Q: The target is a STAS domain-containing protein from Flavobacteriaceae.

Target sequence: MNADDFKPVTIDITPREKVFCTCAAHKEENILLITLSGVCEYGSRGENYGRFFYEKIGLAILKHQPNAILVDMRNLSYEYGDRIVGVFQIFNEVRIFGDDTVLAAFVLSDKNIKGIASLLGFHLNHPEPPIFLDIHEAYTYLYEYDKI

Starting minibinder: MEVDEEFRERFREKLEKMSDEKLRALMESFEKFLERFEDEDDEDFRELLELKAILDEVIEERQ

Folding the sequences together gives this model.
């Protein structure tokens, strides 16, 4: 995966959280790169970062009409709580898998995989598509699928 | 802020390639998503309304 193949199209932060969402469109393929970063707080100290991610990802999908979305979460700190579900929920509601299938891949890291694996119910040692630990594998998955 | 004219043309071009069925499903998604915004002065809400207006035009032109 070559980052130079992506053109930045938006950069957003939440006013009340220390989280960020950036968006870049691939120059040649109809693939959208969404990068989530910062710290997801829990309990009464957290704000509605799940809603923030939901709204920003949904806007990006509706605006850019991508065939595939690469969600890079490697720099997003998350331990537990259910507010992160917004990142995944939007893909069920914007008809990503219906008649207009938008293929998604999520790249996790040590900063979040334990909490997300617990929330979504997958095995930490061998995450399976659409969950990845290596952004290049995630990109290859999206790129090869689109070519069928 | 003014919507990029170049982007509007590319967005319309994408819509014009879609089937009627896809356009109606997309309209449904826009309407559902817009309902979740609480502040009509939200910049994202306003941008979505502008894009929806283009979608409305494309749908009407097919009738």
């Amino acid at each position: 995966m070559n980052a130079d193949d992506f053109k930045p199209v938006t950069i957003d932060i939440t006013p009340r959280e220390k989280v960020f969402c950036t968006c870049a469109a691939h120059k040649e393929e109809n693939i959208l790169l969404i990068t989530l970063s910062g710290v997801c707080e829990y309990g009464s100290r957290g704000e509605n970062y799940g809603r923030f991610f939901y709204e920003k990802i949904g806007l990006a999908i509706l605006k850019h009409q991508p065939n595939a979305i690469l969600v890079d979460m490697r720099n997003l700190s998350y331990e537990y709580g259910d507010r992160i579900v917004g990142v995944f929920q939007i893909f069920n509601e914007v008809r990503i898998f219906g008649d207009d299938t938008v293929l998604a891949a999520f790249v996790l890291s040590d900063k979040n995989i334990k909490g997300i694996a617990s929330l979504l119910g997958f095995h930490l040692n061998h995450p399976e598509p659409p969950i990845f630990l290596d952004i290049h594998e995630a990109y290859t998955y999206l790129y090869e699928y689109d070519k069928i | 802020m003014e919507v990029d004219e170049e982007f509007r043309e590319r967005f319309r071009e994408k819509l014009e390639k879609m089937s009627d069925e896809k356009l109606r499903a997309l309209m449904e998604s826009f309407e559902k998503f817009l309902e979740r915004f609480e502040d009509e002065d939200d910049e994202d809400f306003r941008e979505l309304l502008e894009l929806k207006a283009i979608l409305d035009e494309v749908i009407e032109e097919r009738q």

A: All structures and effects here are model-based predictions, untested by experiment.

Q: True or false: D44E strengthens binding to the target.

A: False; predicted binding gets far weaker. Asp44, in the binder's third helix, forms a salt bridge with target Lys56 and rests against Leu59. Glutamate keeps the charge but reaches one carbon farther, which may spoil that fit. The variant has no reliable bound model, and the starting design remains the template.

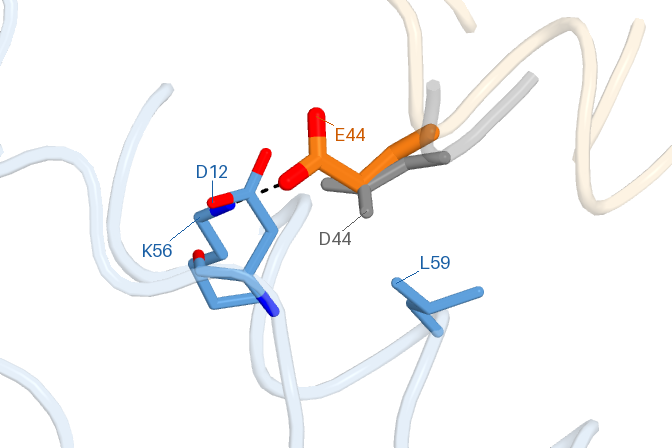
D44E near target Lys56 and Leu59, with the old side chain gray, the new one orange and target residues blue. These views use one predicted model apiece and draw its polar contacts as dashes; a bond that most other predictions lack is treated as absent in the text.

Q: Is K14R with K22S deleterious to binding?

A: Yes, it is predicted to be strongly deleterious. In the first helix, Lys14 hydrogen-bonds to the backbone of target His64; arginine keeps this and also engages Gln65. In the second, Lys22 grazes target Asp100, while serine makes no lasting contact. Binder Arg36 gains a salt bridge to target Glu93. These contacts do not explain the drop, and neither mutation is kept.

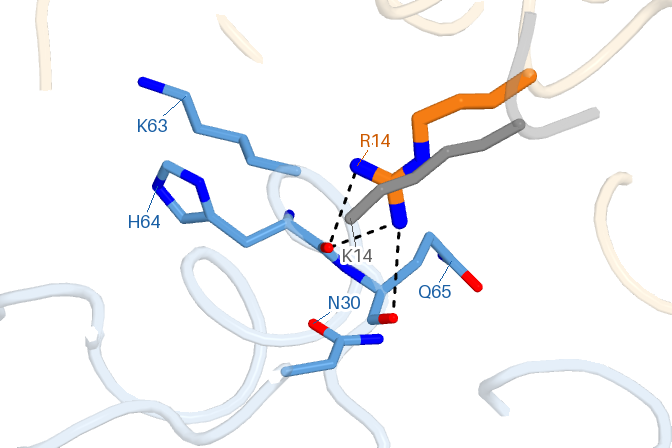
K14R beside target Lys63, His64 and Gln65.

Q: Briefly: L26F plus D44E, and binding?

A: Predicted to impair it severely. Leu26, in the second helix, lies against target Gln65, and Asp44 pairs with Lys56, but the variant cannot be placed with confidence. D44E is very damaging alone, so this says little about phenylalanine at 26.

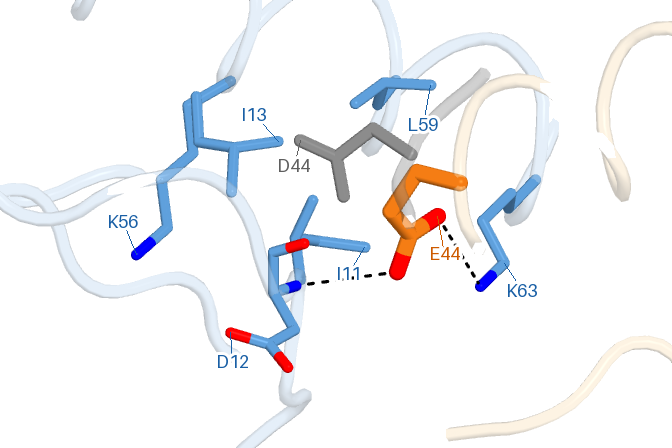
D44E near target Lys56, Leu59 and Lys63.

Q: After K22Q, how well does this binder bind?

A: Probably less well than before. Glutamine trades the faint contact with target Asp100 for packing on Phe97, and binder Phe33 picks up target Val94. Losing a positive charge near the aspartate may outweigh those gains. The template keeps Lys22.

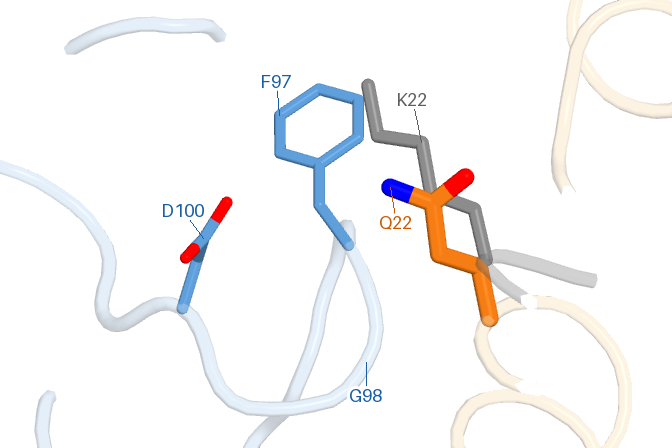
K22Q near target Phe97 and Asp100.

Q: True or false: E28K strengthens binding.

A: False; predicted binding is essentially unchanged. Neither glutamate nor lysine at this second-helix position holds a contact with the target, which may be why reversing the charge is tolerated. The mutation is not adopted.

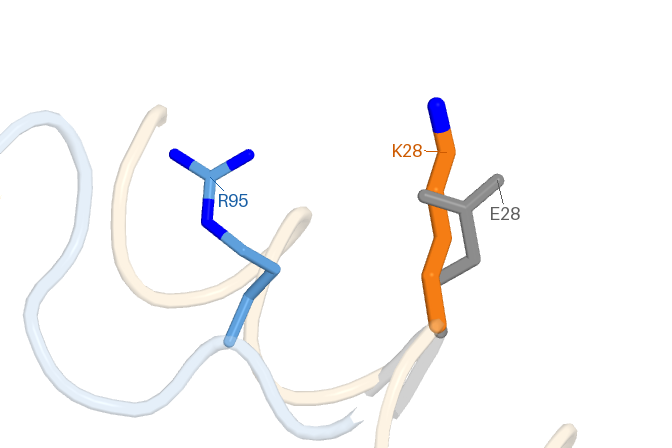
E28K with target Arg95.

Q: Is F7S with S29F deleterious?

A: Yes, severely so in the prediction, which yields no trustworthy complex. Phe7, in the binder's first helix, covers target Lys63 and His64, while Ser29 in the second only brushes Leu62, Val94 and Arg95. Removing one ring could cost packing and adding the other could cause crowding, but the effects cannot be separated.

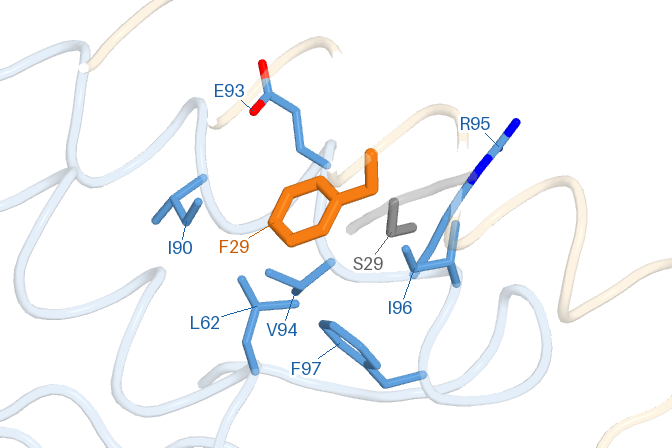
S29F near target Leu62, Val94 and Arg95.

Q: Briefly: K22N and binding?

A: Predicted to impair it greatly, leaving the binding mode uncertain. Like serine and glutamine, asparagine removes the positive charge near target Asp100. That suggests Lys22 matters more than its light contact implies, though it does not explain why asparagine fares worse than glutamine.

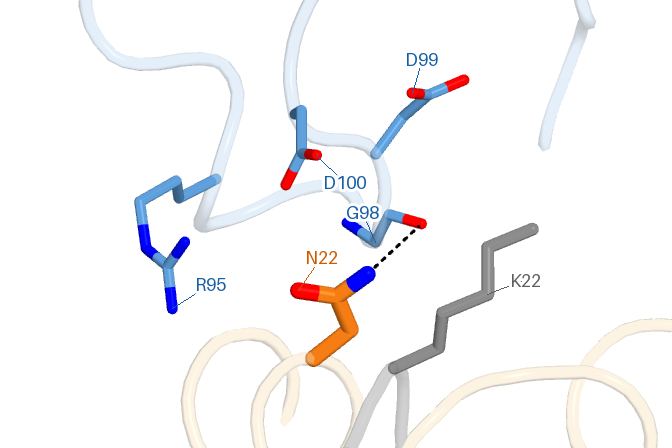
K22N near target Asp99 and Asp100.

Q: After F30L and E47D, how well does the binder bind?

A: Probably far less well, and no convincing complex emerges. Phe30, in the second helix, presses on target Leu62; Glu47, in the third, lies along Lys63 and pairs with its charge. Both replacements keep the chemistry but shorten the reach, so either could be responsible.

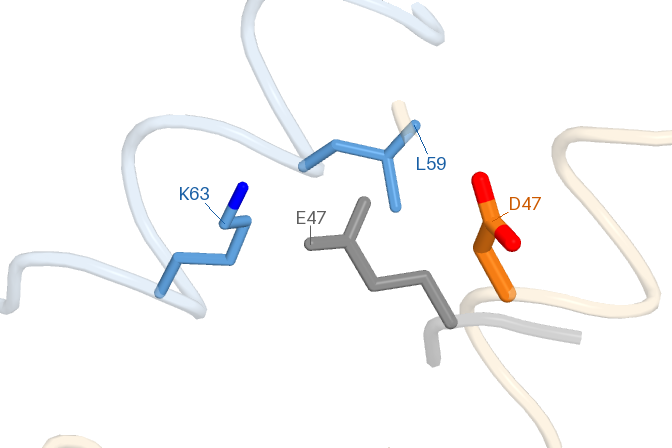
E47D near target Leu59 and Lys63.

Q: True or false: F7R with F33Y strengthens binding.

A: False; predicted binding gets much weaker, with no dependable bound structure. Phe33, in the binder's second helix, sits among target Tyr54, Glu55, Gly58, Leu62 and Ile90, where a hydroxyl may be hard to bury. Arginine at 7 would replace the ring on target Lys63 with a like charge. Either might do the damage.

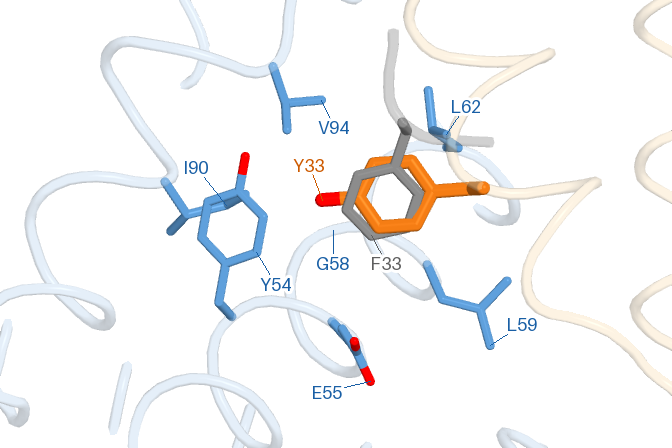
F33Y among target Tyr54, Gly58, Leu62 and Ile90.

Q: Is F7Y alone deleterious?

A: Yes, it is predicted to be. Tyrosine still lies on target Lys63 and adds a hydrogen bond to its backbone, but loses phenylalanine's contact with His64. The new bond apparently does not make up for the altered packing, so Phe7 stays.

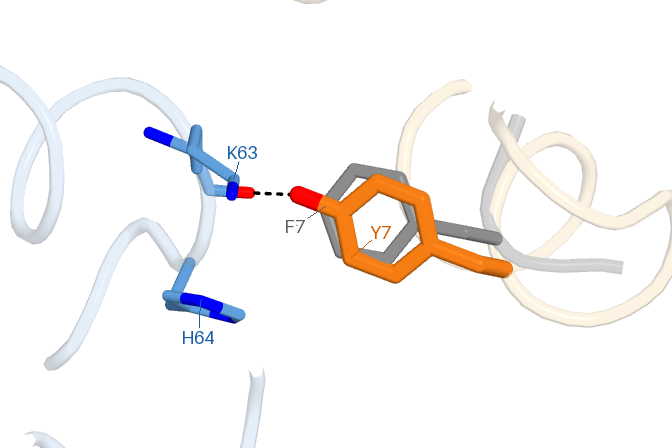
F7Y beside target Lys63 and His64.

Q: Briefly: E28Y and binding?

A: Predicted to impair it. Tyrosine, like the binder's original glutamate, makes no sustained contact with the target, so the contacts leave this result unexplained. Glu28 stays.

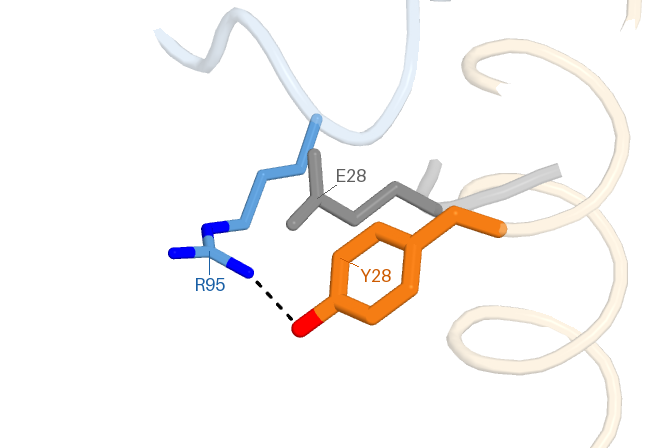
E28Y with target Arg95.

Q: After F33R, how well does the binder bind?

A: Probably far less well than before. The modelling finds no credible placement for this variant. Phe33 occupies a largely nonpolar patch around target Tyr54, Gly58, Leu62 and Ile90, and burying a charged side chain there is likely to be costly.

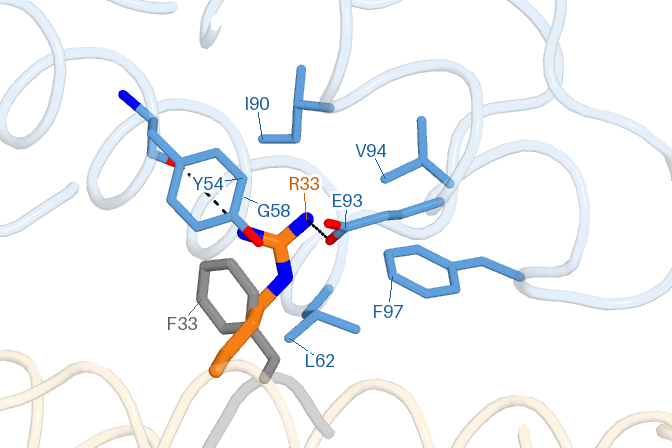
F33R among target Tyr54, Gly58, Leu62 and Ile90.

Q: True or false: F33L strengthens binding.

A: True, predicted binding improves. Leucine keeps the contacts with target Tyr54, Gly58 and Leu62 but gives up Glu55 and Ile90, and binder Leu48 comes off Leu62. A smaller nonpolar side chain may settle more comfortably against the target helix, even though it touches less. This variant becomes the template.

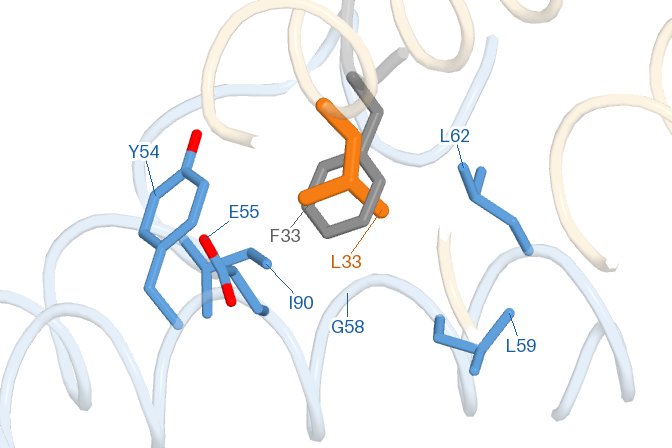
F33L beside target Tyr54, Gly58 and Leu62.

Q: Is L26Y with E47Q deleterious?

A: Yes, the predicted loss is large. Leu26 only skims the target in this template, whereas tyrosine packs on target Leu62 and Gln65, hydrogen-bonding to the former's backbone and to the latter. Gln47 touches target Leu59 and Lys63, but a hydrogen bond replaces the salt bridge to Lys63. Binder Asp42 also pairs with target Arg16. The lost charge at 47 or the bulk at 26 could outweigh these additions, and the template is unchanged.

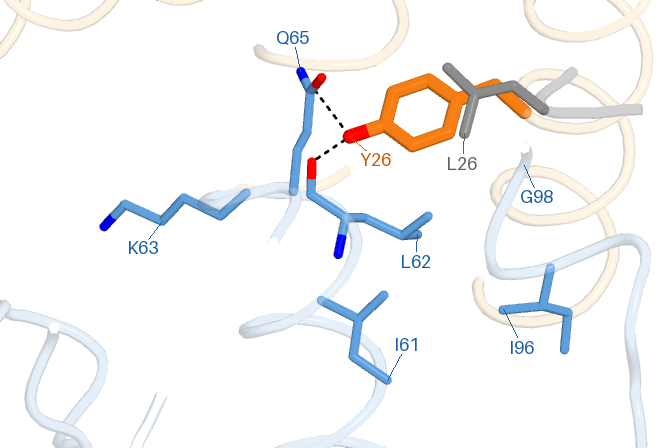
L26Y near target Leu62 and Gln65.

Q: Briefly: F11Y and binding?

A: Predicted to improve it. Phe11, in the first helix, makes only glancing contact with target Leu62, Lys63 and Gln65 in this template. Tyrosine packs on Lys63 and hydrogen-bonds to the backbone of Leu62, and binder Leu48 regains its contact with Leu62. The hydroxyl plausibly anchors a loosely placed ring. F11Y joins F33L in the template.

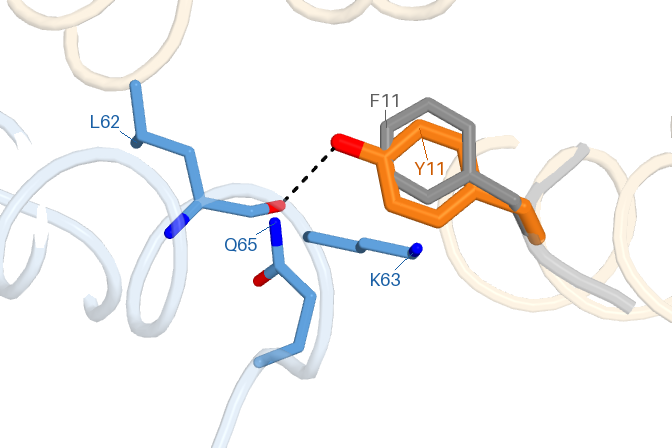
F11Y beside target Leu62, Lys63 and Gln65.

Q: After M1S and E43K, how well does the binder bind?

A: Probably better than before. Neither the binder's N-terminal residue nor position 43 in its third helix holds a target contact, before or after. An effect on overall charge or on the binder's own structure is possible, but neither mutation can be credited alone. Both enter the template.

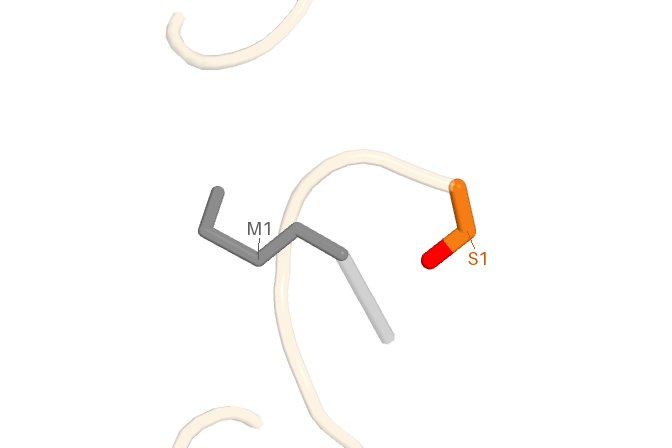
M1S, with the old binder laid onto the new pose and no target residue close enough to draw.

Q: True or false: R36F with L51D strengthens binding.

A: False; predicted binding gets far weaker. Arg36, in the second helix, makes a backbone hydrogen bond with target Arg51, packs on Tyr54 and forms a salt bridge with Glu93. Phenylalanine packs on Arg51, Tyr54 and Glu55 but loses the polar links. In the third helix, binder Leu51 rests on target Lys63, and aspartate swaps that packing for a salt bridge. Binder Asp42 also pairs with target Arg16. Either mutation may give up more than it gains, and neither is kept.

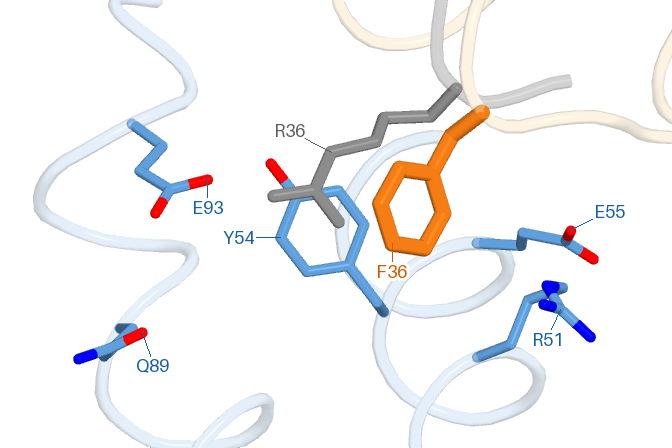
R36F near target Arg51, Tyr54, Glu55 and Glu93.

Q: Is S29A deleterious?

A: No, it is predicted to be neutral. Serine just reaches target Leu62, and alanine lightly touches Leu62 and Glu93, while binder Ala25 gains contact with target Phe97. The hydroxyl seems dispensable, but removing it brings no clear benefit, so Ser29 stays.

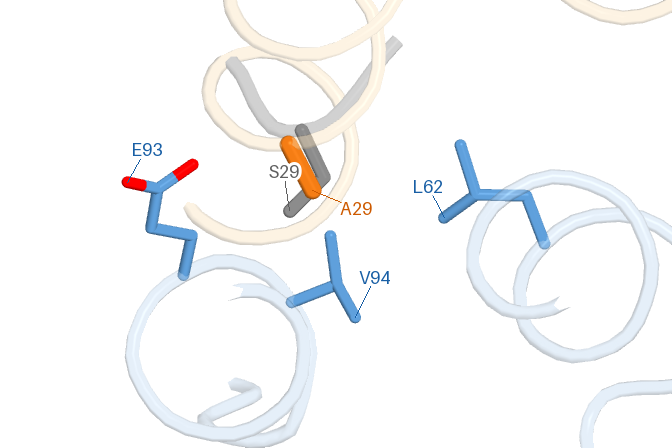
S29A near target Leu62, Glu93 and Val94.

Q: Briefly: E31I and binding?

A: No appreciable effect is predicted. This second-helix position is out of contact with the target as either glutamate or isoleucine, so the added nonpolar surface presumably has no partner there. The template is unchanged.

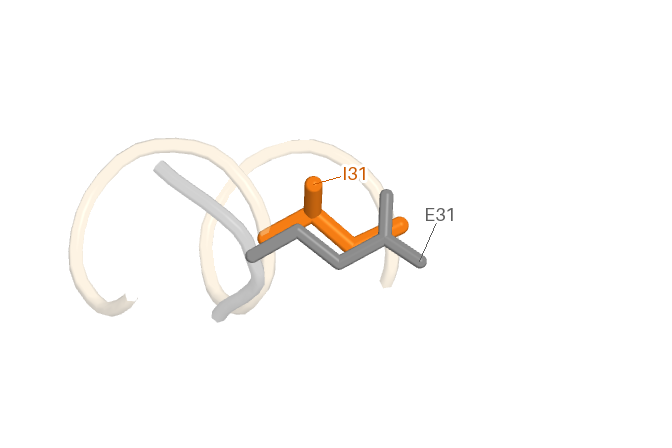
E31I, with no target residue close enough to draw.

Q: Which design is best overall?

A: The one carrying M1S, F11Y, F33L and E43K. It is predicted to bind far better than the starting design, with a confidently modelled interface.

Final sequence: SEVDEEFRERYREKLEKMSDEKLRALMESFEKLLERFEDEDDKDFRELLELKAILDEVIEERQ

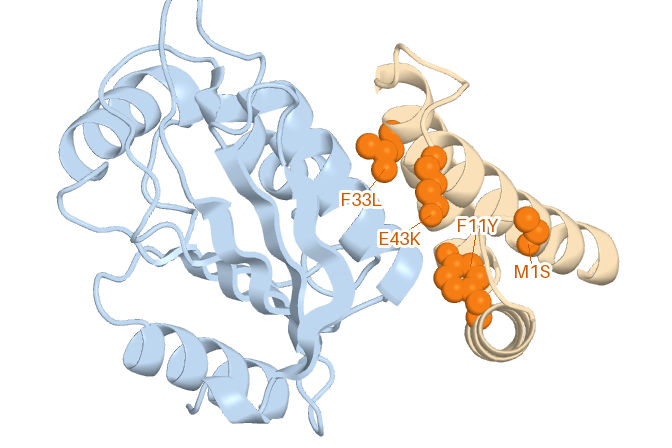
The final complex, with the target pale blue, the binder pale orange and side chains that differ from the start as orange spheres.

Q: What does this target want from a binder?

A: The predictions favor nonpolar packing along the target helix bearing Tyr54, Gly58, Leu59 and Leu62, supplied by binder Phe30, Leu33 and Leu48. At 33, leucine is preferred to phenylalanine, and arginine is strongly disfavored.

Target Lys63 is the other focus, covered by binder Phe7, Tyr11 and Leu51 and paired with Glu47. Nearby backbone offers hydrogen bonds, at target Leu62 for Tyr11 and at His64 for Lys14. The added hydroxyl is site-specific, favored at 11 but not at 7.

Charged partners complete the modelled interface: binder Arg36 with target Glu93, Glu38 with Arg51, and Asp44 with Lys56. The predictions favor keeping aspartate at 44 and lysine at 22, and avoiding tyrosine at 28. They also argue for caution at 26, 30, 36, 47 and 51, although those positions change only in paired mutations. Extra contacts alone are a poor guide, since several variants gain them and are still predicted to bind less well.